Biochemist: What surface does this 84-residue minibinder cover on its target, a YCII-related domain-containing protein from Cellulomonas?

Target: MSTQTFVVLLYATEGDWDGADEATKAEYYRQHGDYDDQAADFGVTFLASEALQSVTTAVTLRRSGDDAEVTEGPFAETAEQLGGFYLVTAPNREAVLKHAMLLPEYTIEVREIAQM

Starting binder: MTKKEKIKQAVENLKEATKDADGSILLGRFLMRRLLAAIKEQGFDISAEELLDLVIKNSTSDDAFAKENLLESFMLVVDEVVSR

Predicted structure:
């Protein structure tokens, strides 16, 4: 059985869903539940997952020559920010993407982990 | 410890681990995954969908998915799951 490893990065506009009504939040949780419950159907196994705290807790270190700058916030100020991730094994990237279609409407970046 | 006590300890550990975290729907989602894992570790067969239904059923707040309210409902959910 193939054991390629991928990171699945979840991006969303921070706060978008916090103001949704309870029925919308429940549907959001249901979609995540389907993602969990159906992982085996895609050959996907979860190794790790974590939610990140608000982007207001982020700091960004930038180096330029001998100088360093630390600024509050993410490295890029965009509408969508990284909110969480999964680390998974799967047979291939297509399986990861098909499985991810069960998630709510995040922007999702999938990247294979380099084999060391 | 009993199975119920082990699962409730996992909930208390989640409360402590997230006490300084701002609540978010994604954080709440991963809290649900951790509770599900703790329940299954003690041998109870429950799906993520069933867990969500139990959380909604046991909510005492109209803001059921706020972090503190979600964590409180987890204690009631554990009681219900282990009494089956």
């Amino acid at each position: 059985m193939s054991t390629q490893t991928f990171v699945v990065l979840l991006y969303a506009t921070e706060g978008d869903w916090d103001g949704a009504d309870e029925a919308t939040k429940a549907e959001y949780y249901r979609q995540h539940g389907d993602y969990d419950d159906q992982a085996a159907d895609f050959g996907v196994t979860f190794l790790a997952s974590e939610a990140l705290q608000s982007v207001t807790t982020a700091v960004t270190l930038r180096r330029s020559g001998d100088d360093a700058e630390v600024t509050e916030g993410p490295f890029a100020e965009t509408a969508e920010q990284l909110g969480g991730f999964y680390l998974v094994t799967a047979p291939n990237r297509e399986a990861v993407l098909k499985h991810a279609m069960l998630l709510p409407e995040y922007t999702i970046e999938v990247r294979e982990i380099a084999q060391m | 410890m009993t199975k119920k006590e082990k699962i409730k300890q996992a909930v208390e550990n989640l409360k402590e681990a997230t006490k300084d975290a701002d609540g978010s729907i994604l954080l709440g989602r991963f809290l649900m995954r951790r509770l599900l894992a703790a329940i299954k570790e003690q041998g109870f067969d429950i799906s993520a969908e069933e867990l969500l239904d139990l959380v909604i059923k046991n909510s005492t707040s109209d803001d059921a998915f706020a972090k503190e309210n979600l964590l409180e409902s987890f204690m009631l959910v554990v009681d219900e799951v282990v009494s089956r």

Structural biologist: It covers several strands, nearby loops and a helical face that mixes aromatic and charged side chains. All structures and outcomes here come from computation, not from experiment.

Biochemist: Round one makes the binder substitutions Ala48Glu/Phe65Ile. What happens?

Structural biologist: The pair is predicted to impair binding. Originally, Ala48 in the binder's third helix sits against target Gly33, while Phe65, in a loop, rests on target Lys25, Ala26 and Tyr29. The variant cannot be placed reliably, and neither substitution can be blamed alone.

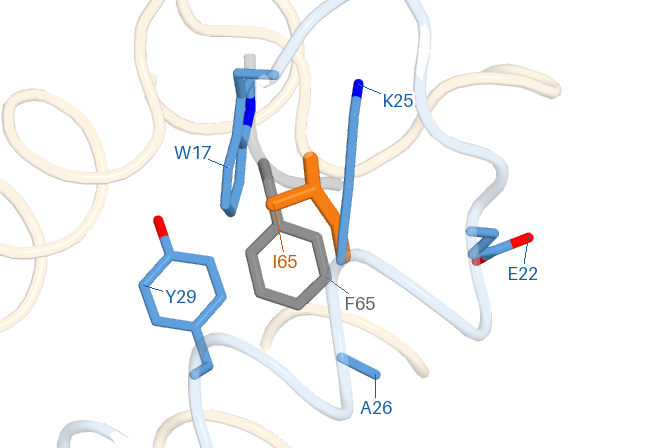
Phe65Ile near target Lys25, Ala26 and Tyr29, with the old side chain gray, the new one orange and target residues blue. In every panel, a dashed line is a polar contact in that particular model; only those that persist from model to model count as bonds in the text.

Biochemist: What about Phe65Asp alone?

Structural biologist: It is computed to be unfavorable. The binding geometry is uncertain, but a small, charged aspartate probably cannot replace the ring's broad contact with the target helix.

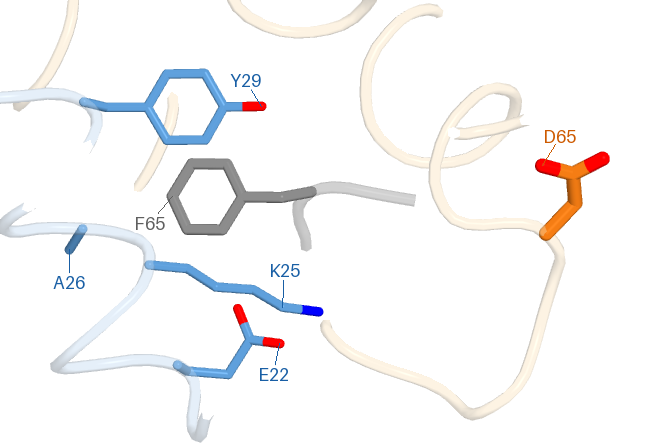
Phe65Asp, overlaid on the earlier pose, near target Glu22, Lys25, Ala26 and Tyr29.

Biochemist: And Asp63Asn/Phe65His?

Structural biologist: That variant is predicted to bind more weakly, again without a dependable pose. It neutralizes the binder's charge near target Glu22 and Lys25 and makes the ring at 65 more polar. Those effects cannot be separated here.

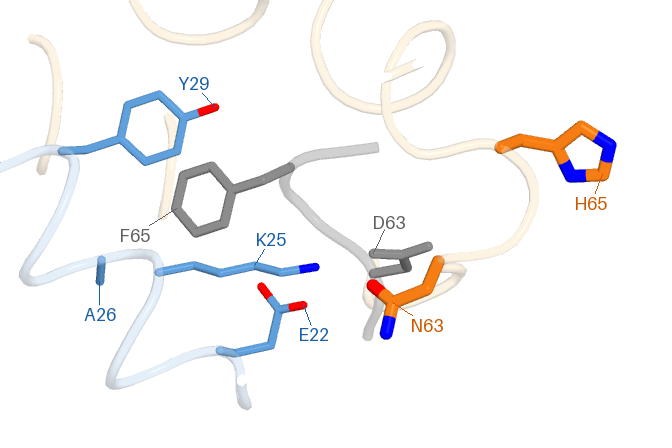
Asp63Asn/Phe65His, overlaid on the earlier pose, near target Glu22, Lys25 and Tyr29.

Biochemist: How does Ala48Met/Glu49Pro fare?

Structural biologist: It is predicted to impair binding. It removes a negative charge near target Asp34, but alters the spot where the binder's backbone hydrogen-bonds to target Asp37. Methionine might crowd target Gly33, or proline might disturb that backbone; there is no trustworthy pose to settle it.

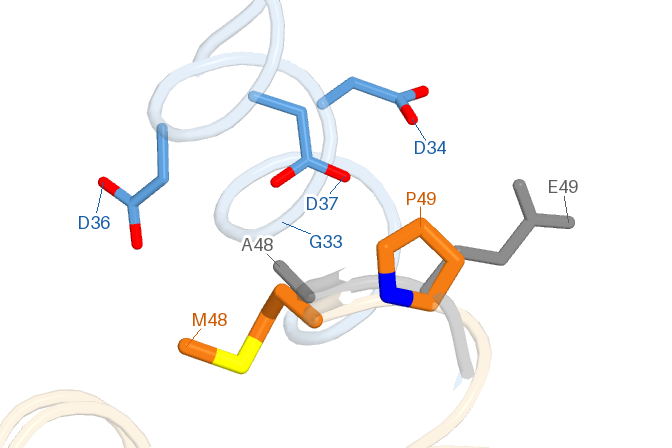
Ala48Met/Glu49Pro beside target Gly33, Asp34 and Asp37.

Biochemist: Round five is Arg33Val, in the binder's second helix.

Structural biologist: Predicted binding is essentially unchanged. Arginine forms a salt bridge with target Asp36, hydrogen-bonds to Ser49 and leans on Phe46, whereas valine hardly reaches the target. A new backbone hydrogen bond from binder Ile25 to target Asp18 may compensate. Arginine stays.

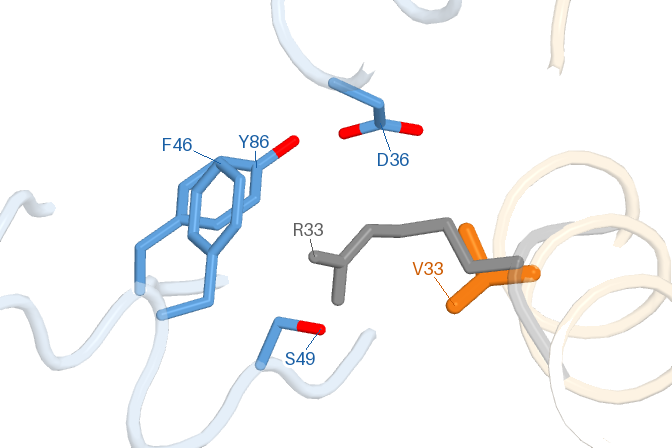
Arg33Val with target Asp36, Phe46, Ser49 and Tyr86.

Biochemist: And Arg33Asn?

Structural biologist: This one is computed to be unfavorable, and its placement is unclear. Losing arginine's contacts cannot be the whole explanation, since valine is tolerated. Asparagine may suit this helical site poorly.

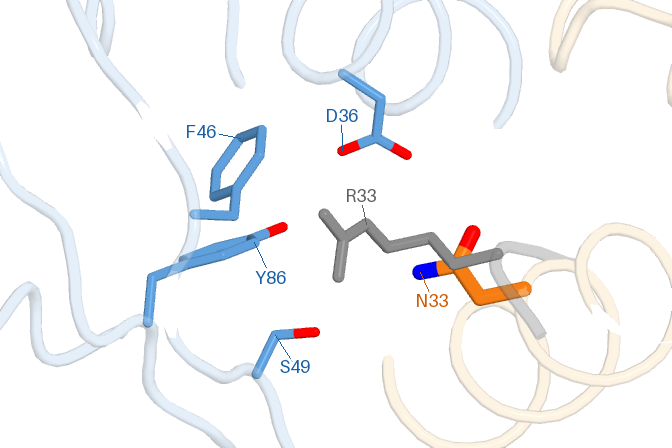
Arg33Asn with target Asp36, Phe46, Ser49 and Tyr86.

Biochemist: What does Leu27His do in the same helix?

Structural biologist: It is computed to be about neutral. Histidine keeps leucine's contact with target Ala51, reaches Gln53 and hydrogen-bonds to the backbone of Leu52. The cost of stripping water from a polar ring may cancel those gains. The starting design remains the running best.

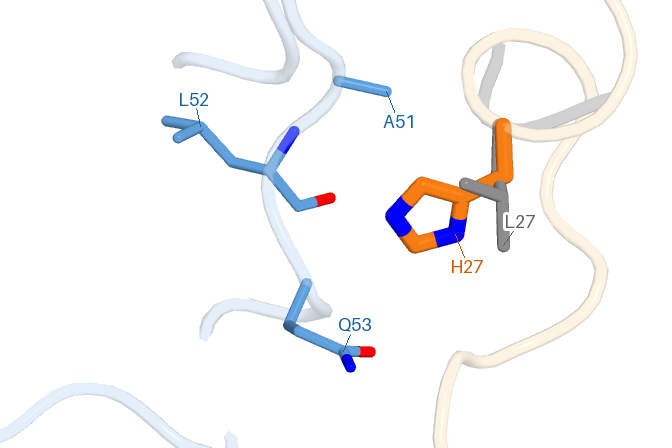
Leu27His beside target Ala51, Leu52 and Gln53.

Biochemist: Round eight tries Asp63Lys.

Structural biologist: It is predicted to improve binding greatly, and becomes the running best. The loop aspartate forms a salt bridge with target Lys25 but lies near the negative Glu22. Lysine only grazes Glu22, which now hydrogen-bonds to the backbone of binder Phe65. Relieving repulsion plausibly lets the loop settle, outweighing the lost salt bridge. In round three, Phe65His may mask similar relief.

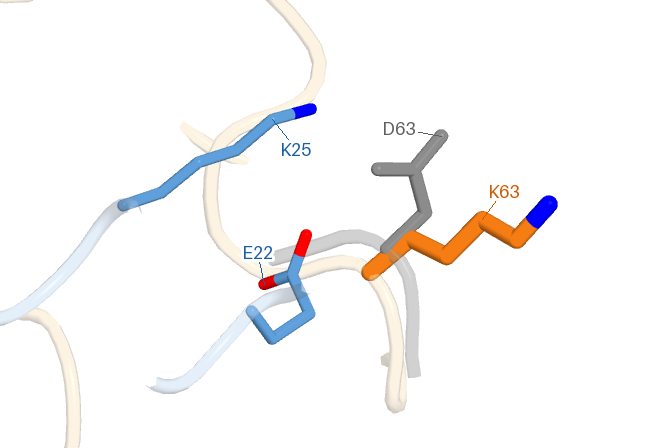
Asp63Lys with target Glu22 and Lys25.

Biochemist: With Lys63 carried forward, what about Phe65Ile?

Structural biologist: The variant is predicted to bind far more weakly, and no reliable pose emerges. Isoleucine is hydrophobic too, so the patch at target Lys25, Ala26 and Tyr29 seems to need phenylalanine's size and flat shape.

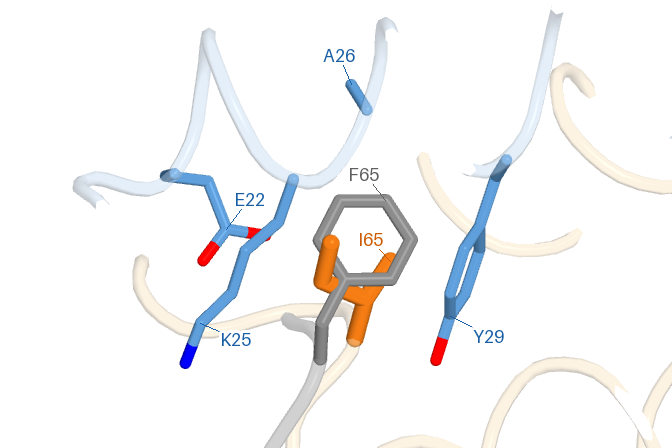
Phe65Ile with target Glu22, Lys25, Ala26 and Tyr29.

Biochemist: And Ala21Lys/Phe30Pro?

Structural biologist: Together they are computed to be strongly unfavorable, leaving the geometry unresolved. Binder Ala21, in a loop, touches target Gln53, while binder Phe30 covers target Ser49, Glu50, Ala51 and Tyr86. Proline removes that ring and could kink the second helix, though lysine may contribute.

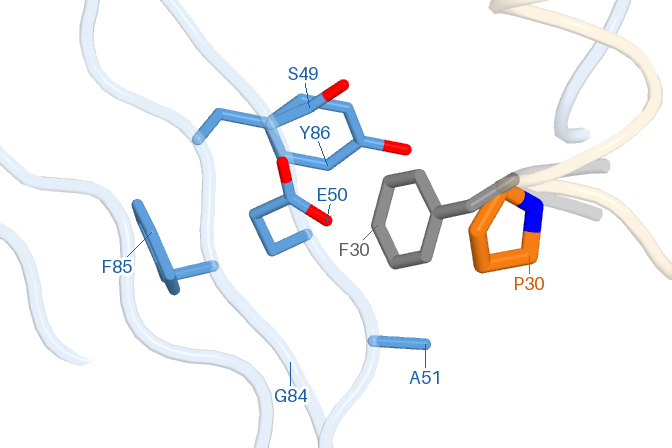
Phe30Pro, overlaid on the earlier pose, near target Ser49, Glu50, Ala51 and Tyr86.

Biochemist: Round eleven puts Ile25Trp in the loop before that helix.

Structural biologist: This is predicted to bind more tightly, and is the new running best. Isoleucine touches target Trp17, Tyr28 and Tyr29. Tryptophan keeps Trp17 and extends across target Leu10, Tyr11, Ala12, Glu14, Gly83 and Tyr106, apparently filling more space. Binder Asp22 and Ser24 also gain hydrogen bonds to target Gln53 and Leu52.

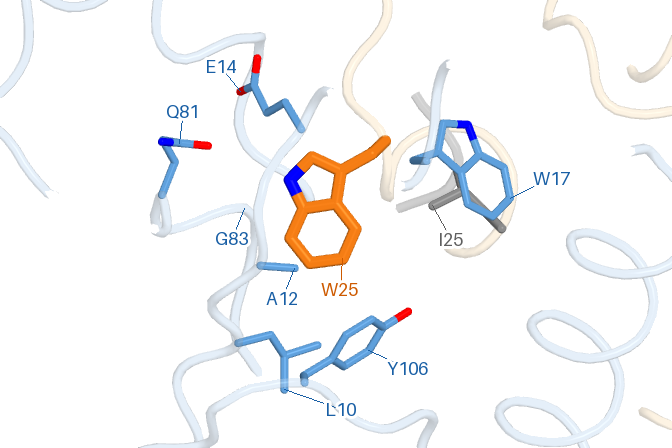
Ile25Trp among target Leu10, Ala12, Glu14, Trp17, Gly83 and Tyr106.

Biochemist: What follows from Ala21Ser/Trp25Asn?

Structural biologist: Predicted binding hardly moves. Binder position 21 just brushes target Gln53 either way, and asparagine retains only target Trp17. The contacts don't explain this tolerance, which cautions against crediting tryptophan's bulk alone. The running best keeps Ala21 and Trp25.

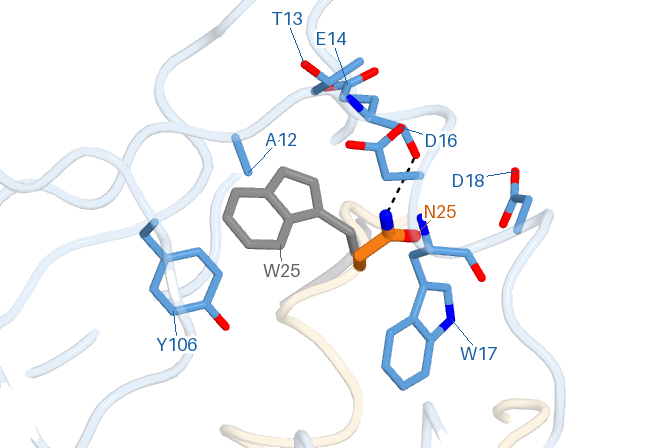
Trp25Asn near target Ala12, Glu14, Trp17 and Tyr106.

Biochemist: How about Arg34Tyr, in the second helix?

Structural biologist: The substitution is predicted to impair binding. Arginine pairs with target Glu50, whereas tyrosine finds no lasting partner. A salt bridge appears between binder Asp53 and target Arg30, but apparently does not make up the loss.

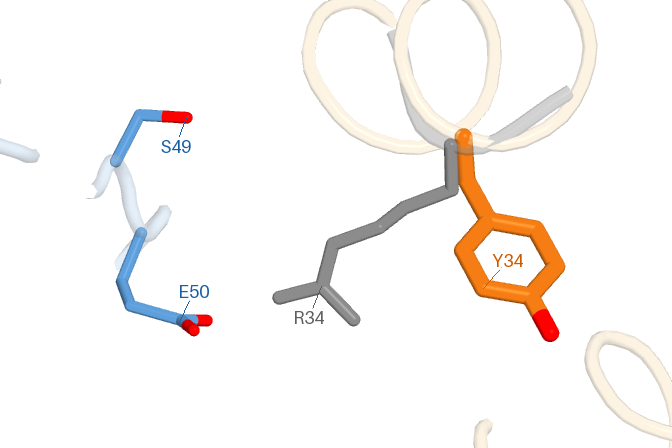
Arg34Tyr beside target Ser49 and Glu50.

Biochemist: Round fourteen combines Trp25Pro/Phe30Gln.

Structural biologist: The combination is computed to be unfavorable. Proline touches only target Trp17. Glutamine hydrogen-bonds to target Ser49 but loses Tyr86, and binder Arg33 slips off target Phe46 and Tyr86. Reduced aromatic packing is a plausible cause, although neither substitution is isolated.

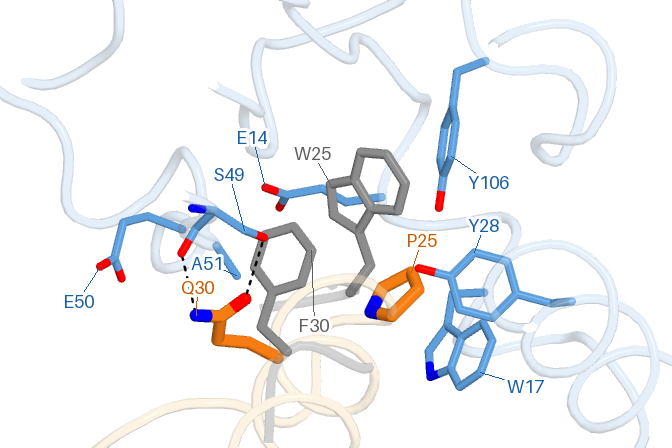
Trp25Pro/Phe30Gln with target Trp17, Ser49, Glu50, Ala51 and Tyr106.

Biochemist: And Leu26Arg?

Structural biologist: It is predicted to impair binding severely. Leucine, early in the second helix, nestles among target Leu10, Ala51, Gly83, Gly84 and Tyr106. Arginine gains a salt bridge to target Glu14, but the binder shifts and its Trp25 loses target Tyr11 and Ala12. This largely nonpolar site seems ill suited to a long, charged side chain.

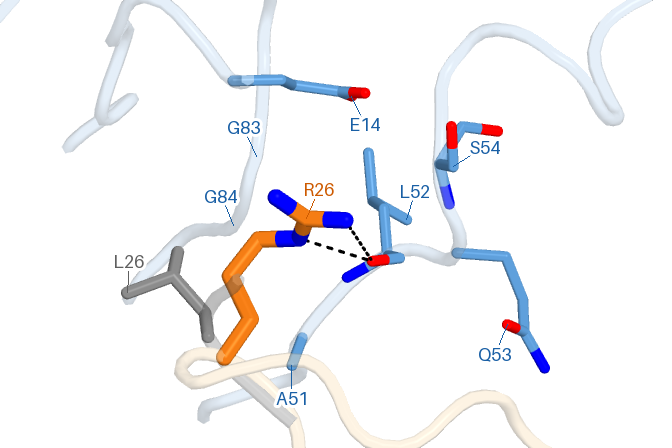
Leu26Arg near target Glu14, Ala51, Leu52 and Gly83.

Biochemist: What does Arg29Pro/Ala64Val give?

Structural biologist: A design predicted to bind much more tightly, so both are kept. In the second helix, proline trades arginine's hydrogen bonds with target Tyr29 and His32 for packing against both. Loop position 64 keeps its backbone hydrogen bond to target Glu22. Binder Asp22 gains a backbone pairing with target Ser54, and binder Ser24 meets target Gly83. A compact proline, often tolerated in a helix's first turn, may allow closer seating, but valine could share the credit.

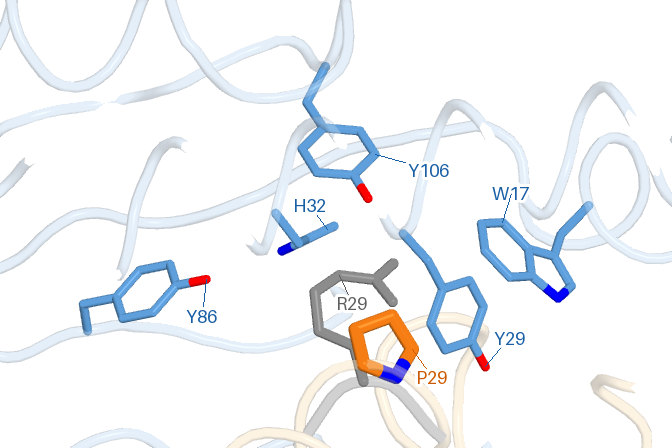
Arg29Pro with target Trp17, Tyr29, His32, Tyr86 and Tyr106.

Biochemist: Which design is best overall?

Structural biologist: The one carrying Ile25Trp/Arg29Pro/Asp63Lys/Ala64Val. It is predicted to bind far more tightly than the start, with a confidently modelled interface.

Its sequence: MTKKEKIKQAVENLKEATKDADGSWLLGPFLMRRLLAAIKEQGFDISAEELLDLVIKNSTSDKVFAKENLLESFMLVVDEVVSR

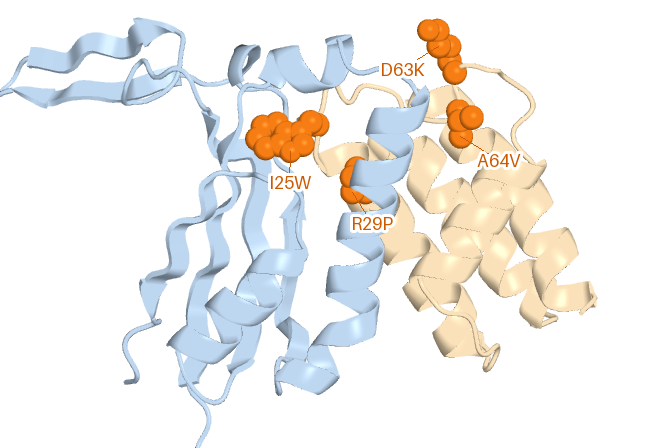
The whole final complex, with the target pale blue, the binder pale orange and side chains that differ from the start as orange spheres.

Biochemist: So what does this target want from a binder?

Structural biologist: The predictions favor nonpolar anchors: binder Leu26 and Phe30 on the target's strands, and Phe65 on its helical face. They favor tryptophan over isoleucine at binder position 25, although asparagine alongside Ser21 does about as well, and they favor Pro29 together with Val64.

For charge, they favor binder Arg34 opposite target Glu50, and lysine over aspartate at binder position 63, near target Glu22. Binder position 33 accepts arginine or valine, but fares worse with asparagine. They argue against arginine at 26 and against replacing Phe65; the case against replacing Phe30 or enlarging Ala48 rests only on paired substitutions. An added hydrogen bond or salt bridge does not by itself promise tighter predicted binding, especially when packing is lost.